Mutating a nanobody against a Clostridium DUF2577 protein

The target is a DUF2577 domain-containing protein from Clostridium.

Target sequence: MFKDRENIAPPNFLIGKVVTLDPIKISINNGAAYFTEGQNLKVCETLKTMTGTIIVNGESQTFSIKRDLNENDEILCFPLNNKYFIAFDKI

Starting nanobody, numbered sequentially along the chain: QVQLVESGGGLVQSGDSLRLSCTASGRVYSIGLMGWYRQAPGKRRELVADIMSAGNPAYADSVKGRFTISRDNTKDTVYLQMNSLKPEDTAVYYCNAFIESIHKHYWGKGTQVTVSS

The predicted pose of the binder on its target:
Amino acid sequence: MFKDRENIAPPNFLIGKVVTLDPIKISINNGAAYFTEGQNLKVCETLKTMTGTIIVNGESQTFSIKRDLNENDEILCFPLNNKYFIAFDKI
Amino acid sequence: QVQLVESGGGLVQSGDSLRLSCTASGRVYSIGLMGWYRQAPGKRRELVADIMSAGNPAYADSVKGRFTISRDNTKDTVYLQMNSLKPEDTAVYYCNAFIESIHKHYWGKGTQVTVSS
Repeated sequence: MFKDRENIAPPNFLIGKVVTLDPIKISINNGAAYFTEGQNLKVCETLKTMTGTIIVNGESQTFSIKRDLNENDEILCFPLNNKYFIAFDKI
Repeated sequence: QVQLVESGGGLVQSGDSLRLSCTASGRVYSIGLMGWYRQAPGKRRELVADIMSAGNPAYADSVKGRFTISRDNTKDTVYLQMNSLKPEDTAVYYCNAFIESIHKHYWGKGTQVTVSS
């Protein structure tokens, strides 16, 4: 009876730790694997500096918001495919 | 305390080869990741290649096919074989060892590689 309502398997989330910042490299499972931006890691834009424009006193001005990402920060990660992991956000 | 000693840098011509080595000594934890970074004048330090203790090397796109990283765990030594060198490879090359158990990087003092055209 309940076999007809199989739940969608949850994503395979992992907690990674930041090893370096330039490039961003994440350690998974205490060094069992390493993932590097530009190779096998894709980093969500919300973990990076965001820029935009705002109107102040009728004038357009630029702004930036920098994320405070540091070595040893914990990052929620999950696989995208057989090649890439996603670094989603700090936890 | 871990110390990293690099060797093998020098002045060479375009198309030449060099082999860098780096040995870790001192109070030695299990070293999960060893690798090479480089920094040219006016540029940021960039990863060249690294390798886990179990193998599984990774390379920057700019050096794939020309550079080979290898590691001898019995000597805590990492090697970088640099073939088909280009003037763009000119930089100070730094050894890095990352120790997962204490989540800490150790850096060598660097060795200069200069490639003339």

All structures and binding outcomes here are computed predictions, not laboratory measurements.

1. With F98→V, this binder is predicted to grip the target worse. In the starting design, F98 in CDR3 rests against target V19 and Y34. Valine keeps the hydrophobic character but has less reach, which may cost packing, although the mutant yields no reliable pose to check. The starting design remains the running best.

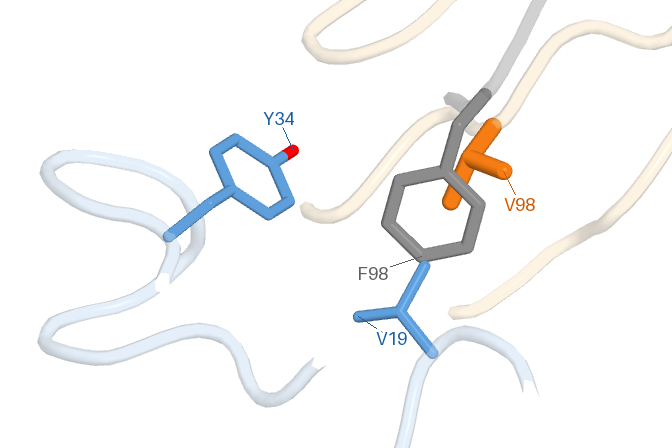
F98→V near target V19 and Y34, with the old side chain gray, the new one orange and target residues blue. The close-ups each come from a single predicted structure, whose polar contacts are dashed; the text goes by what most predictions agree on, which may be fewer bonds.

2. The A58→L/H105→M mutant, set against the running best, is a stronger predicted binder. In CDR2, leucine packs against target Q39, which alanine only grazed. In CDR3, methionine gives up histidine's packing and backbone hydrogen bond at target V19 and lies against target T20. The binder's framework joins in too: Y37 meets target P23, and R45 hydrogen-bonds to the backbone of target D22. Both mutations carry forward, with their separate contributions unresolved.

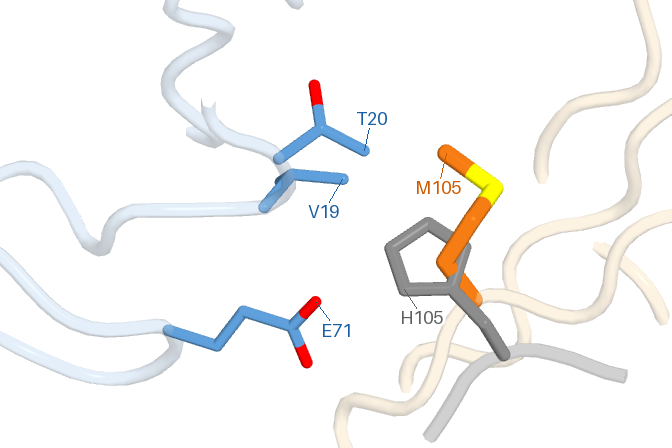
H105→M near target V19, T20 and E71.

3. On this new background, F98→V is modelled to bind about as well as the running best. Valine keeps target V19 but loses target Y34. Elsewhere, gains and losses seem to cancel: binder E100 gains a salt bridge to target K17 and binder Y37 a hydrogen bond to target K25, while binder R44 loses its salt bridge to target D22 and binder H103 sheds some contacts. The mutation is not kept.

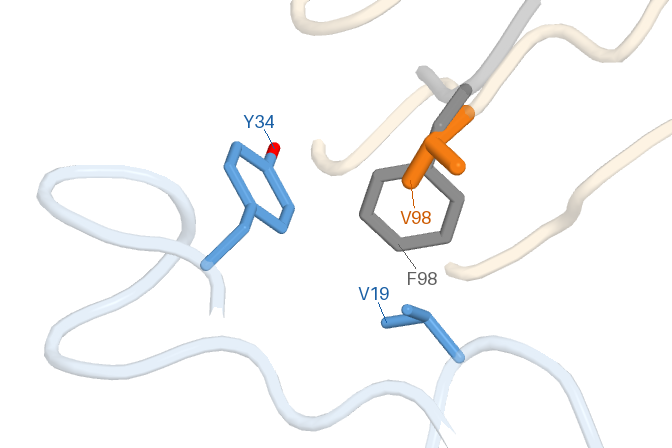
F98→V beside target V19 and Y34.

4. The M105→H mutant looks like a step backward in the prediction. Restoring histidine removes the methionine that lay against target T20, and no dependable pose emerges. Since this mutant is simply the starting design plus L58, methionine appears to have contributed to the gain in mutant 2.

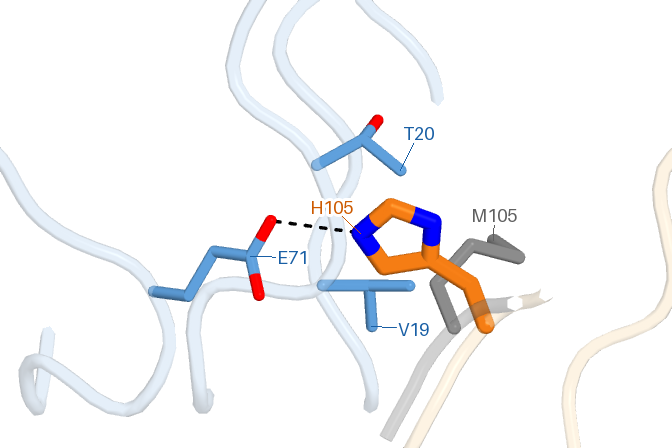
M105→H near target V19, T20 and E71.

5. With G32→D/F98→K, the binder's predicted grip is far worse. G32 in CDR1 only brushes target Y34, whereas binder F98 covers target V19 and Y34. Burying a charge against such nonpolar surface is usually costly, so lysine is a plausible cause. However, the pose is uncertain and the aspartate may share the blame.

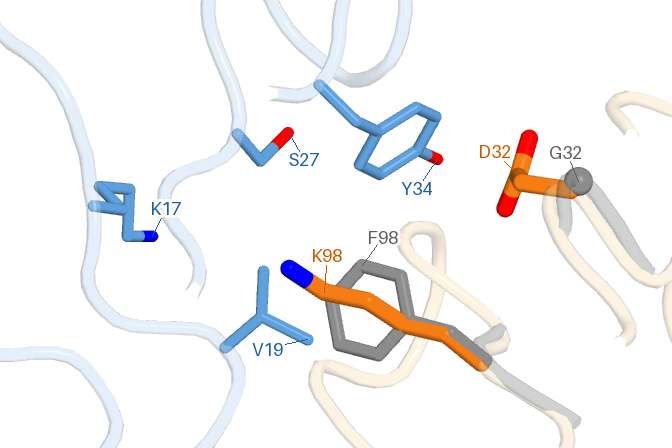
G32→D/F98→K laid onto the earlier pose, near target K17, V19, S27 and Y34.

6. Set against the running best, H103→N/M105→F is a weaker predicted binder. In CDR3, H103 had packed against target K17 and N72, with hydrogen bonds to N72 and the target's V18 backbone. The mutant docks differently: asparagine skims target N12, F13 and L14, while phenylalanine lies on target I28, N29, A32 and A33 instead of T20. These new contacts apparently do not make up for the old ones.

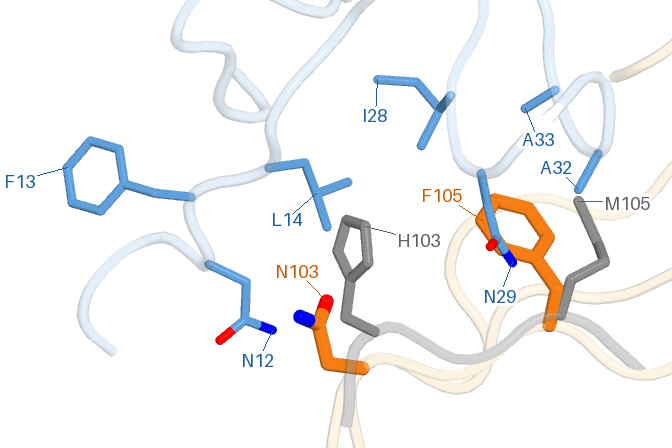
H103→N/M105→F, with the old binder laid onto the new pose, near target N12, F13, L14, I28 and A32.

7. The L33→F/F98→V mutant is expected to bind far worse than the running best, and it has no convincing pose. L33 in CDR1 normally nestles against target K25 and Y34. Because F98→V alone was neutral on this background, suspicion falls on F33, whose ring may fit poorly in leucine's space.

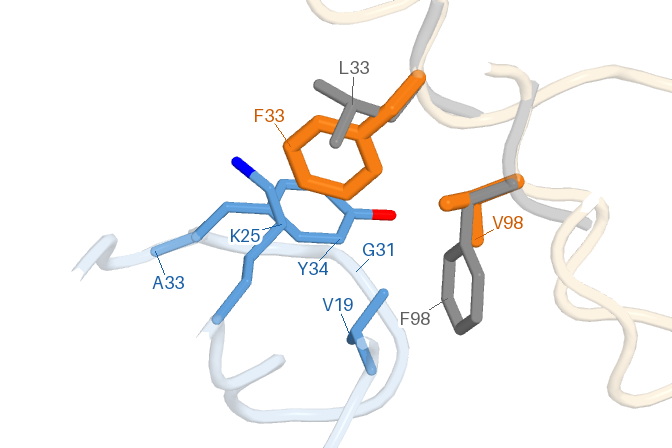
L33→F/F98→V laid onto the earlier pose, near target V19, K25 and Y34.

8. The G32→A/L58→I mutant looks like a large step backward in predicted binding. Binder G32 lies at the edge of target Y34, and binder L58 leans on target Q39. Adding a methyl group and moving a branch point are modest changes, yet the mutant cannot be placed reliably. The contacts do not explain so large a loss.

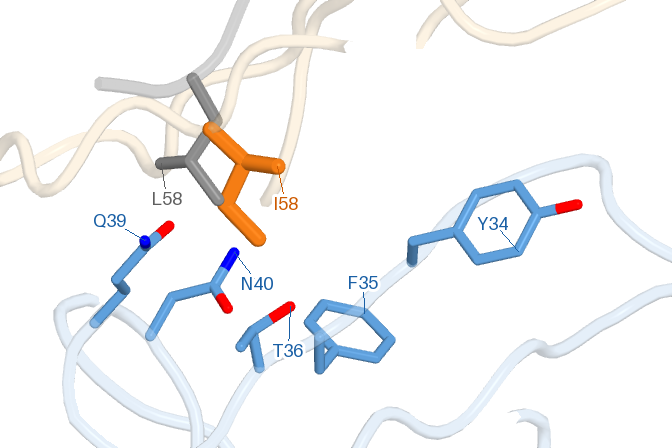
L58→I near target T36, Q39 and N40.

9. With E100→W, the binder is predicted to hold the target less well. This CDR3 glutamate had hydrogen-bonded to target Y34 and packed against the target's loop at N30 and G31. In an altered pose, tryptophan instead meets target N12, L14, P79 and F85. The large ring probably suits that more hydrophobic patch, but it cannot accept hydrogen bonds as the carboxylate does.

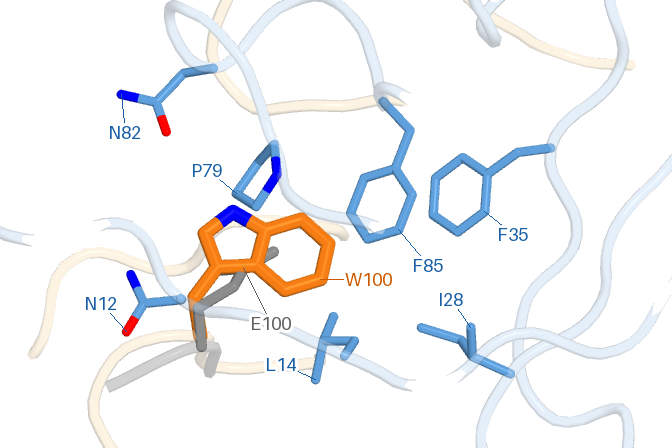
E100→W, with the old binder laid onto the new pose, near target N12, L14, P79 and F85.

10. The G32→N/M105→S mutant, set against the running best, is a stronger predicted binder. Asparagine only grazes target Y34, as glycine did, and serine lightly touches target V19, T20 and E71. The new contacts come from the framework, where binder Y37 hydrogen-bonds to target K25, binder L47 meets target Q39 and binder W107 takes over packing against target T20. A smaller residue at 105 may make room for that tryptophan. Binder R44 loses its salt bridge to target D22, but both mutations carry forward.

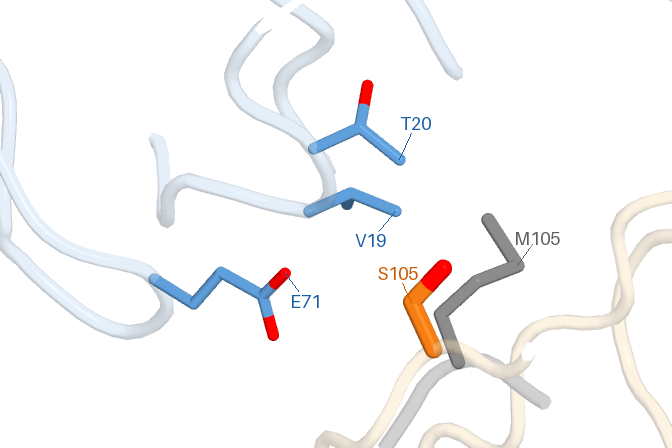
M105→S near target V19, T20 and E71.

11. The K104→R/S105→H mutant is modelled as a worse binder than the running best. Neither residue at CDR3 position 104 makes lasting contact with the target. Histidine packs against target T20 and E71 and hydrogen-bonds to the latter, but binder W107 loses its hold on T20. A side chain can thus gain contacts while the design as a whole slips.

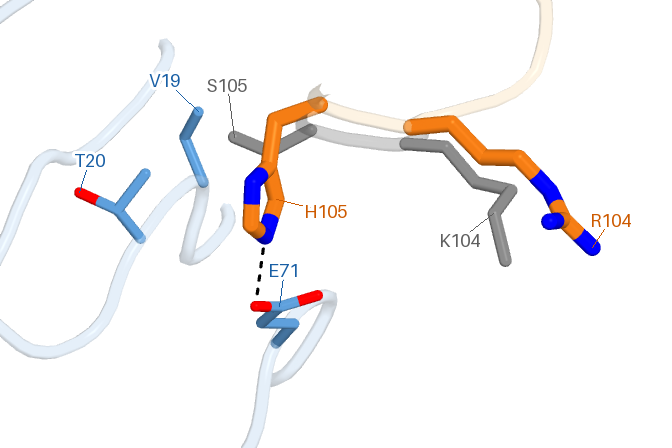
K104→R/S105→H, shown with target V19, T20 and E71.

12. The L58→M mutant looks like a major setback in the prediction. Leucine now only skirts target Q39 and N40, yet replacing it with flexible, unbranched methionine leaves no trustworthy pose. Such light contacts do not account for the result.

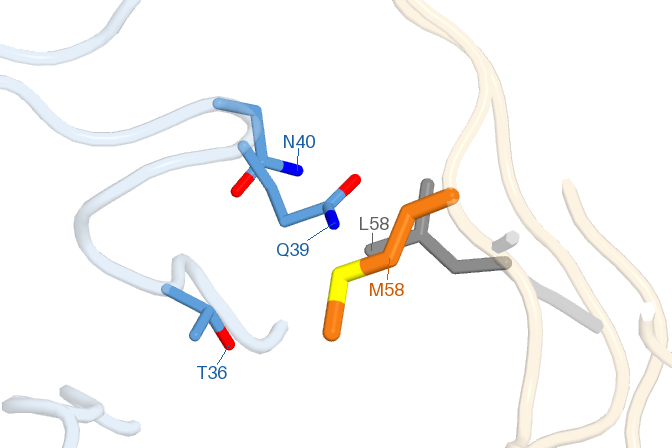
L58→M near target T36, Q39 and N40.

13. With L33→A/L58→T, the computed grip is far worse, and the pose is unresolved. Alanine is probably too short to reproduce leucine's packing against target K25 and Y34. Threonine also alters the position that just proved sensitive, beside target Q39 and N40, so either mutation could be responsible.

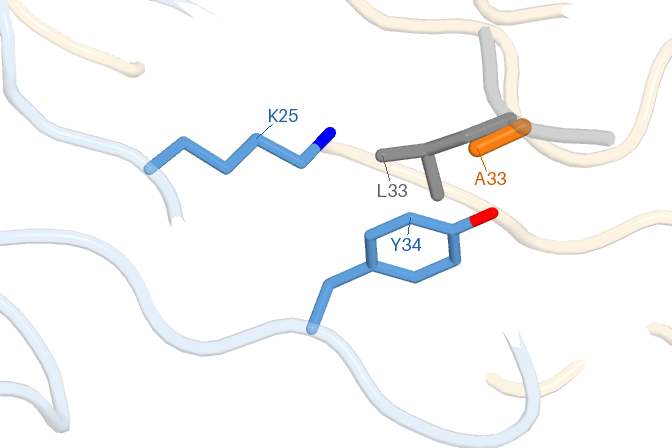
L33→A near target K25 and Y34.

14. Against the running best, F98→K/S105→R is a far weaker predicted binder, with no settled pose. Long, positive side chains replace both the ring on target V19 and Y34 and the small serine near target T20. Target E71 could in principle pair with arginine, but crowding and buried charge may outweigh that attraction.

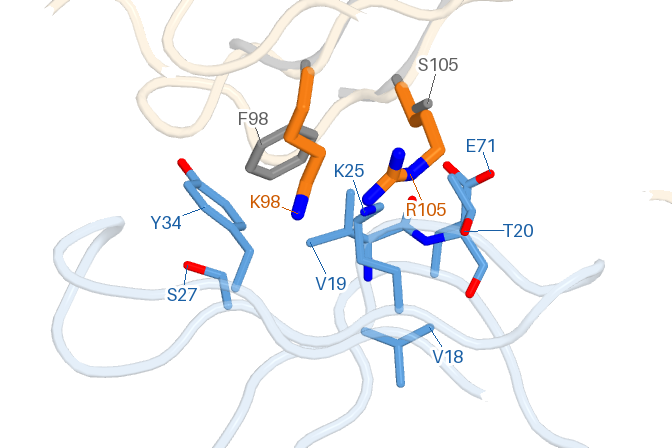
F98→K/S105→R laid onto the earlier pose, near target V19, T20, Y34 and E71.

15. With N32 and S105 in place, F98→V is predicted to be a better binder than the running best. Valine again keeps target V19 and releases target Y34, and binder E100 gains a salt bridge to target K17. Binder H103 trades its packing and its bond to target V18 for new hydrogen bonds to target K17 and N72. The smaller side chain may let CDR3 settle into these polar contacts. The same mutation has now been harmful, neutral and helpful on different backgrounds, and this time it carries forward.

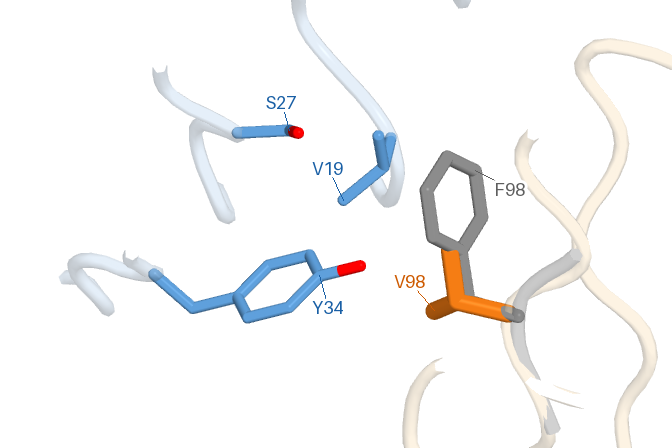
F98→V near target V19, S27 and Y34.

16. The L58→P/E100→G mutant looks like a large step backward, with no reliable predicted pose. Glycine removes the side chain that forms a salt bridge with target K17 and hydrogen bonds with target S27 and Y34. Proline replaces a leucine that only brushes target N40, but it could distort the CDR2 backbone. Either change might explain the loss.

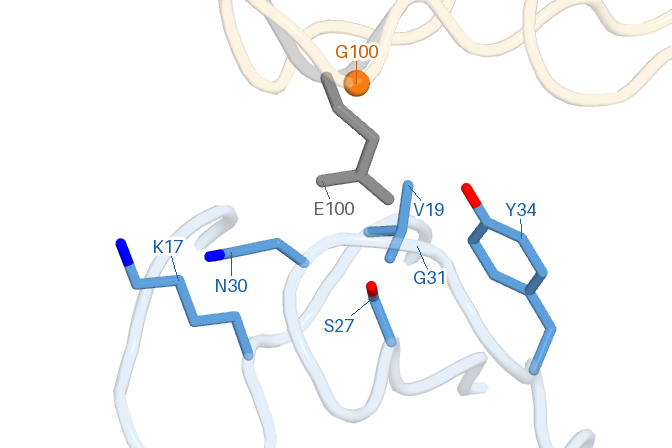
E100→G near target K17, S27, N30, G31 and Y34.

17. With L33→Q/E100→R, the binder is expected to grip far worse. Glutamine brings a polar amide where leucine packed against target K25 and Y34, and arginine reverses the charge facing target K17. Poorer packing and repulsion are both plausible, though the pose is too uncertain to show either.

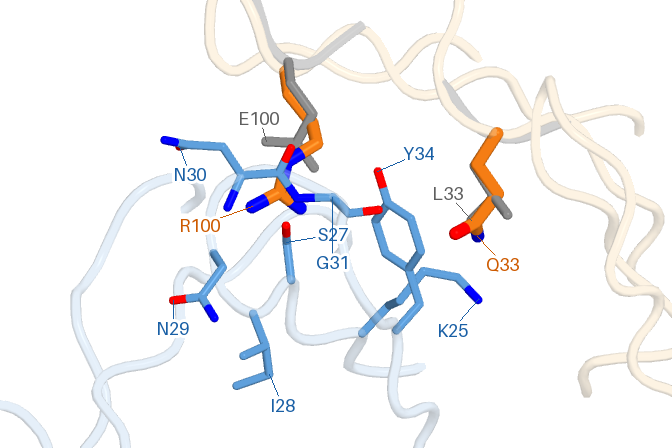
L33→Q/E100→R laid onto the earlier pose, near target K25, S27, N30 and Y34.

18. The L58→I/S105→T mutant is predicted to be roughly equivalent to the running best. Isoleucine packs against target Q39. Threonine keeps serine's hydrogen bond to the backbone of target V19 and adds packing there, but loses the bond to target E71. The salt bridge from binder framework residue D61 to target K83 also disappears. The exchanges seem to balance, and neither mutation is kept.

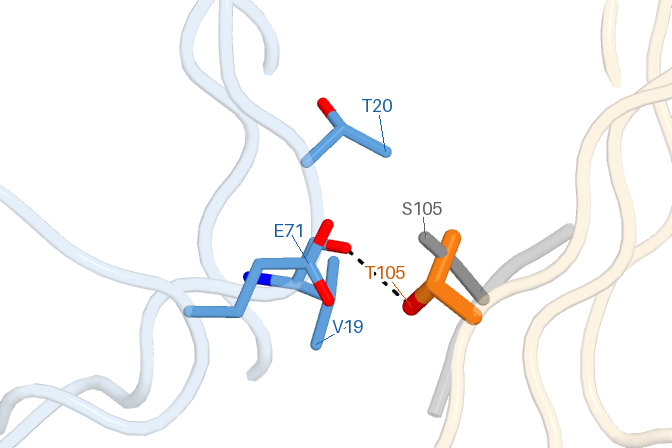
S105→T near target V19, T20 and E71.

19. The L33→N/S105→Q mutant is modelled as a far worse binder than the running best and finds no dependable pose. Asparagine is probably too polar to replace leucine against target K25 and Y34. Glutamine may be too long to copy serine's hydrogen bonds to target E71 and the target's V19 backbone.

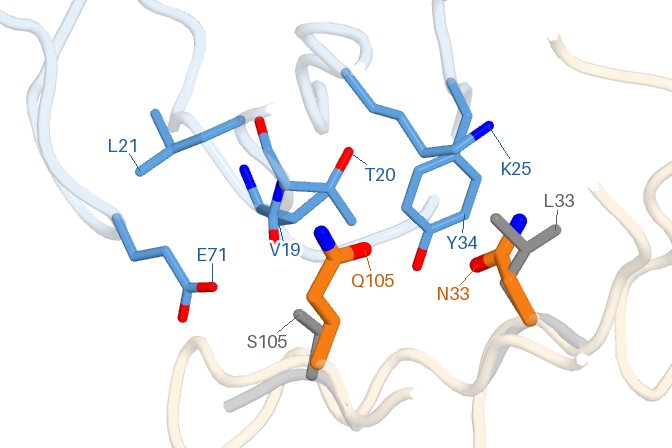
L33→N/S105→Q laid onto the earlier pose, near target V19, K25, Y34 and E71.

The overall best is mutant 15, which carries G32→N/A58→L/F98→V/H105→S relative to the start. It is predicted to bind far better than the starting design, with a confidently modelled interface.

Final sequence: QVQLVESGGGLVQSGDSLRLSCTASGRVYSINLMGWYRQAPGKRRELVADIMSAGNPLYADSVKGRFTISRDNTKDTVYLQMNSLKPEDTAVYYCNAVIESIHKSYWGKGTQVTVSS

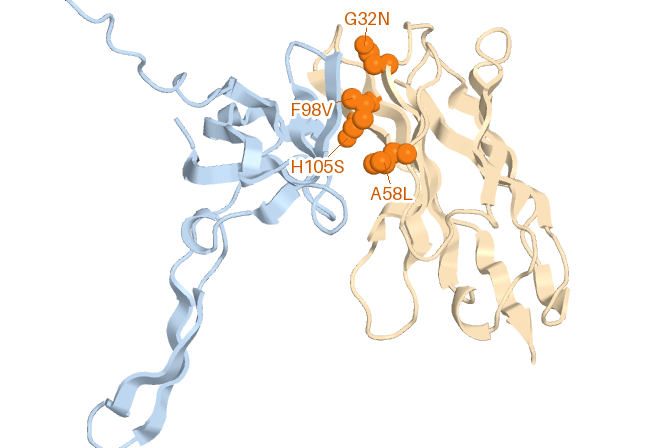
The final complex, with the target pale blue, the binder pale orange and side chains that differ from the start as orange spheres.

The predictions favor hydrophobic packing on the target's strands, surrounded by matched polar contacts. Binder L33 and M52 cover target Y34, and binder V98 covers target V19, although valine beats phenylalanine only on the background containing N32 and S105. The binder's acidic D50, D61 and E100 pair with target K25, K83 and K17, respectively, and binder H103 hydrogen-bonds to target K17 and N72.

A small hydroxyl-bearing residue suits binder position 105, where it bonds to the target's V19 backbone and may leave room for binder W107 on target T20. The binder's framework residues Y37, R45 and L47 also carry part of the interface. Binder position 58 favors leucine, with isoleucine tolerated alongside T105, while the contribution of N32 is never isolated.

The predictions argue against replacing binder L33 or E100, putting lysine at 98 or methionine at 58, and placing long polar side chains at 105. Much of that evidence comes from paired mutations, so each change deserves a fresh test when its neighbors differ.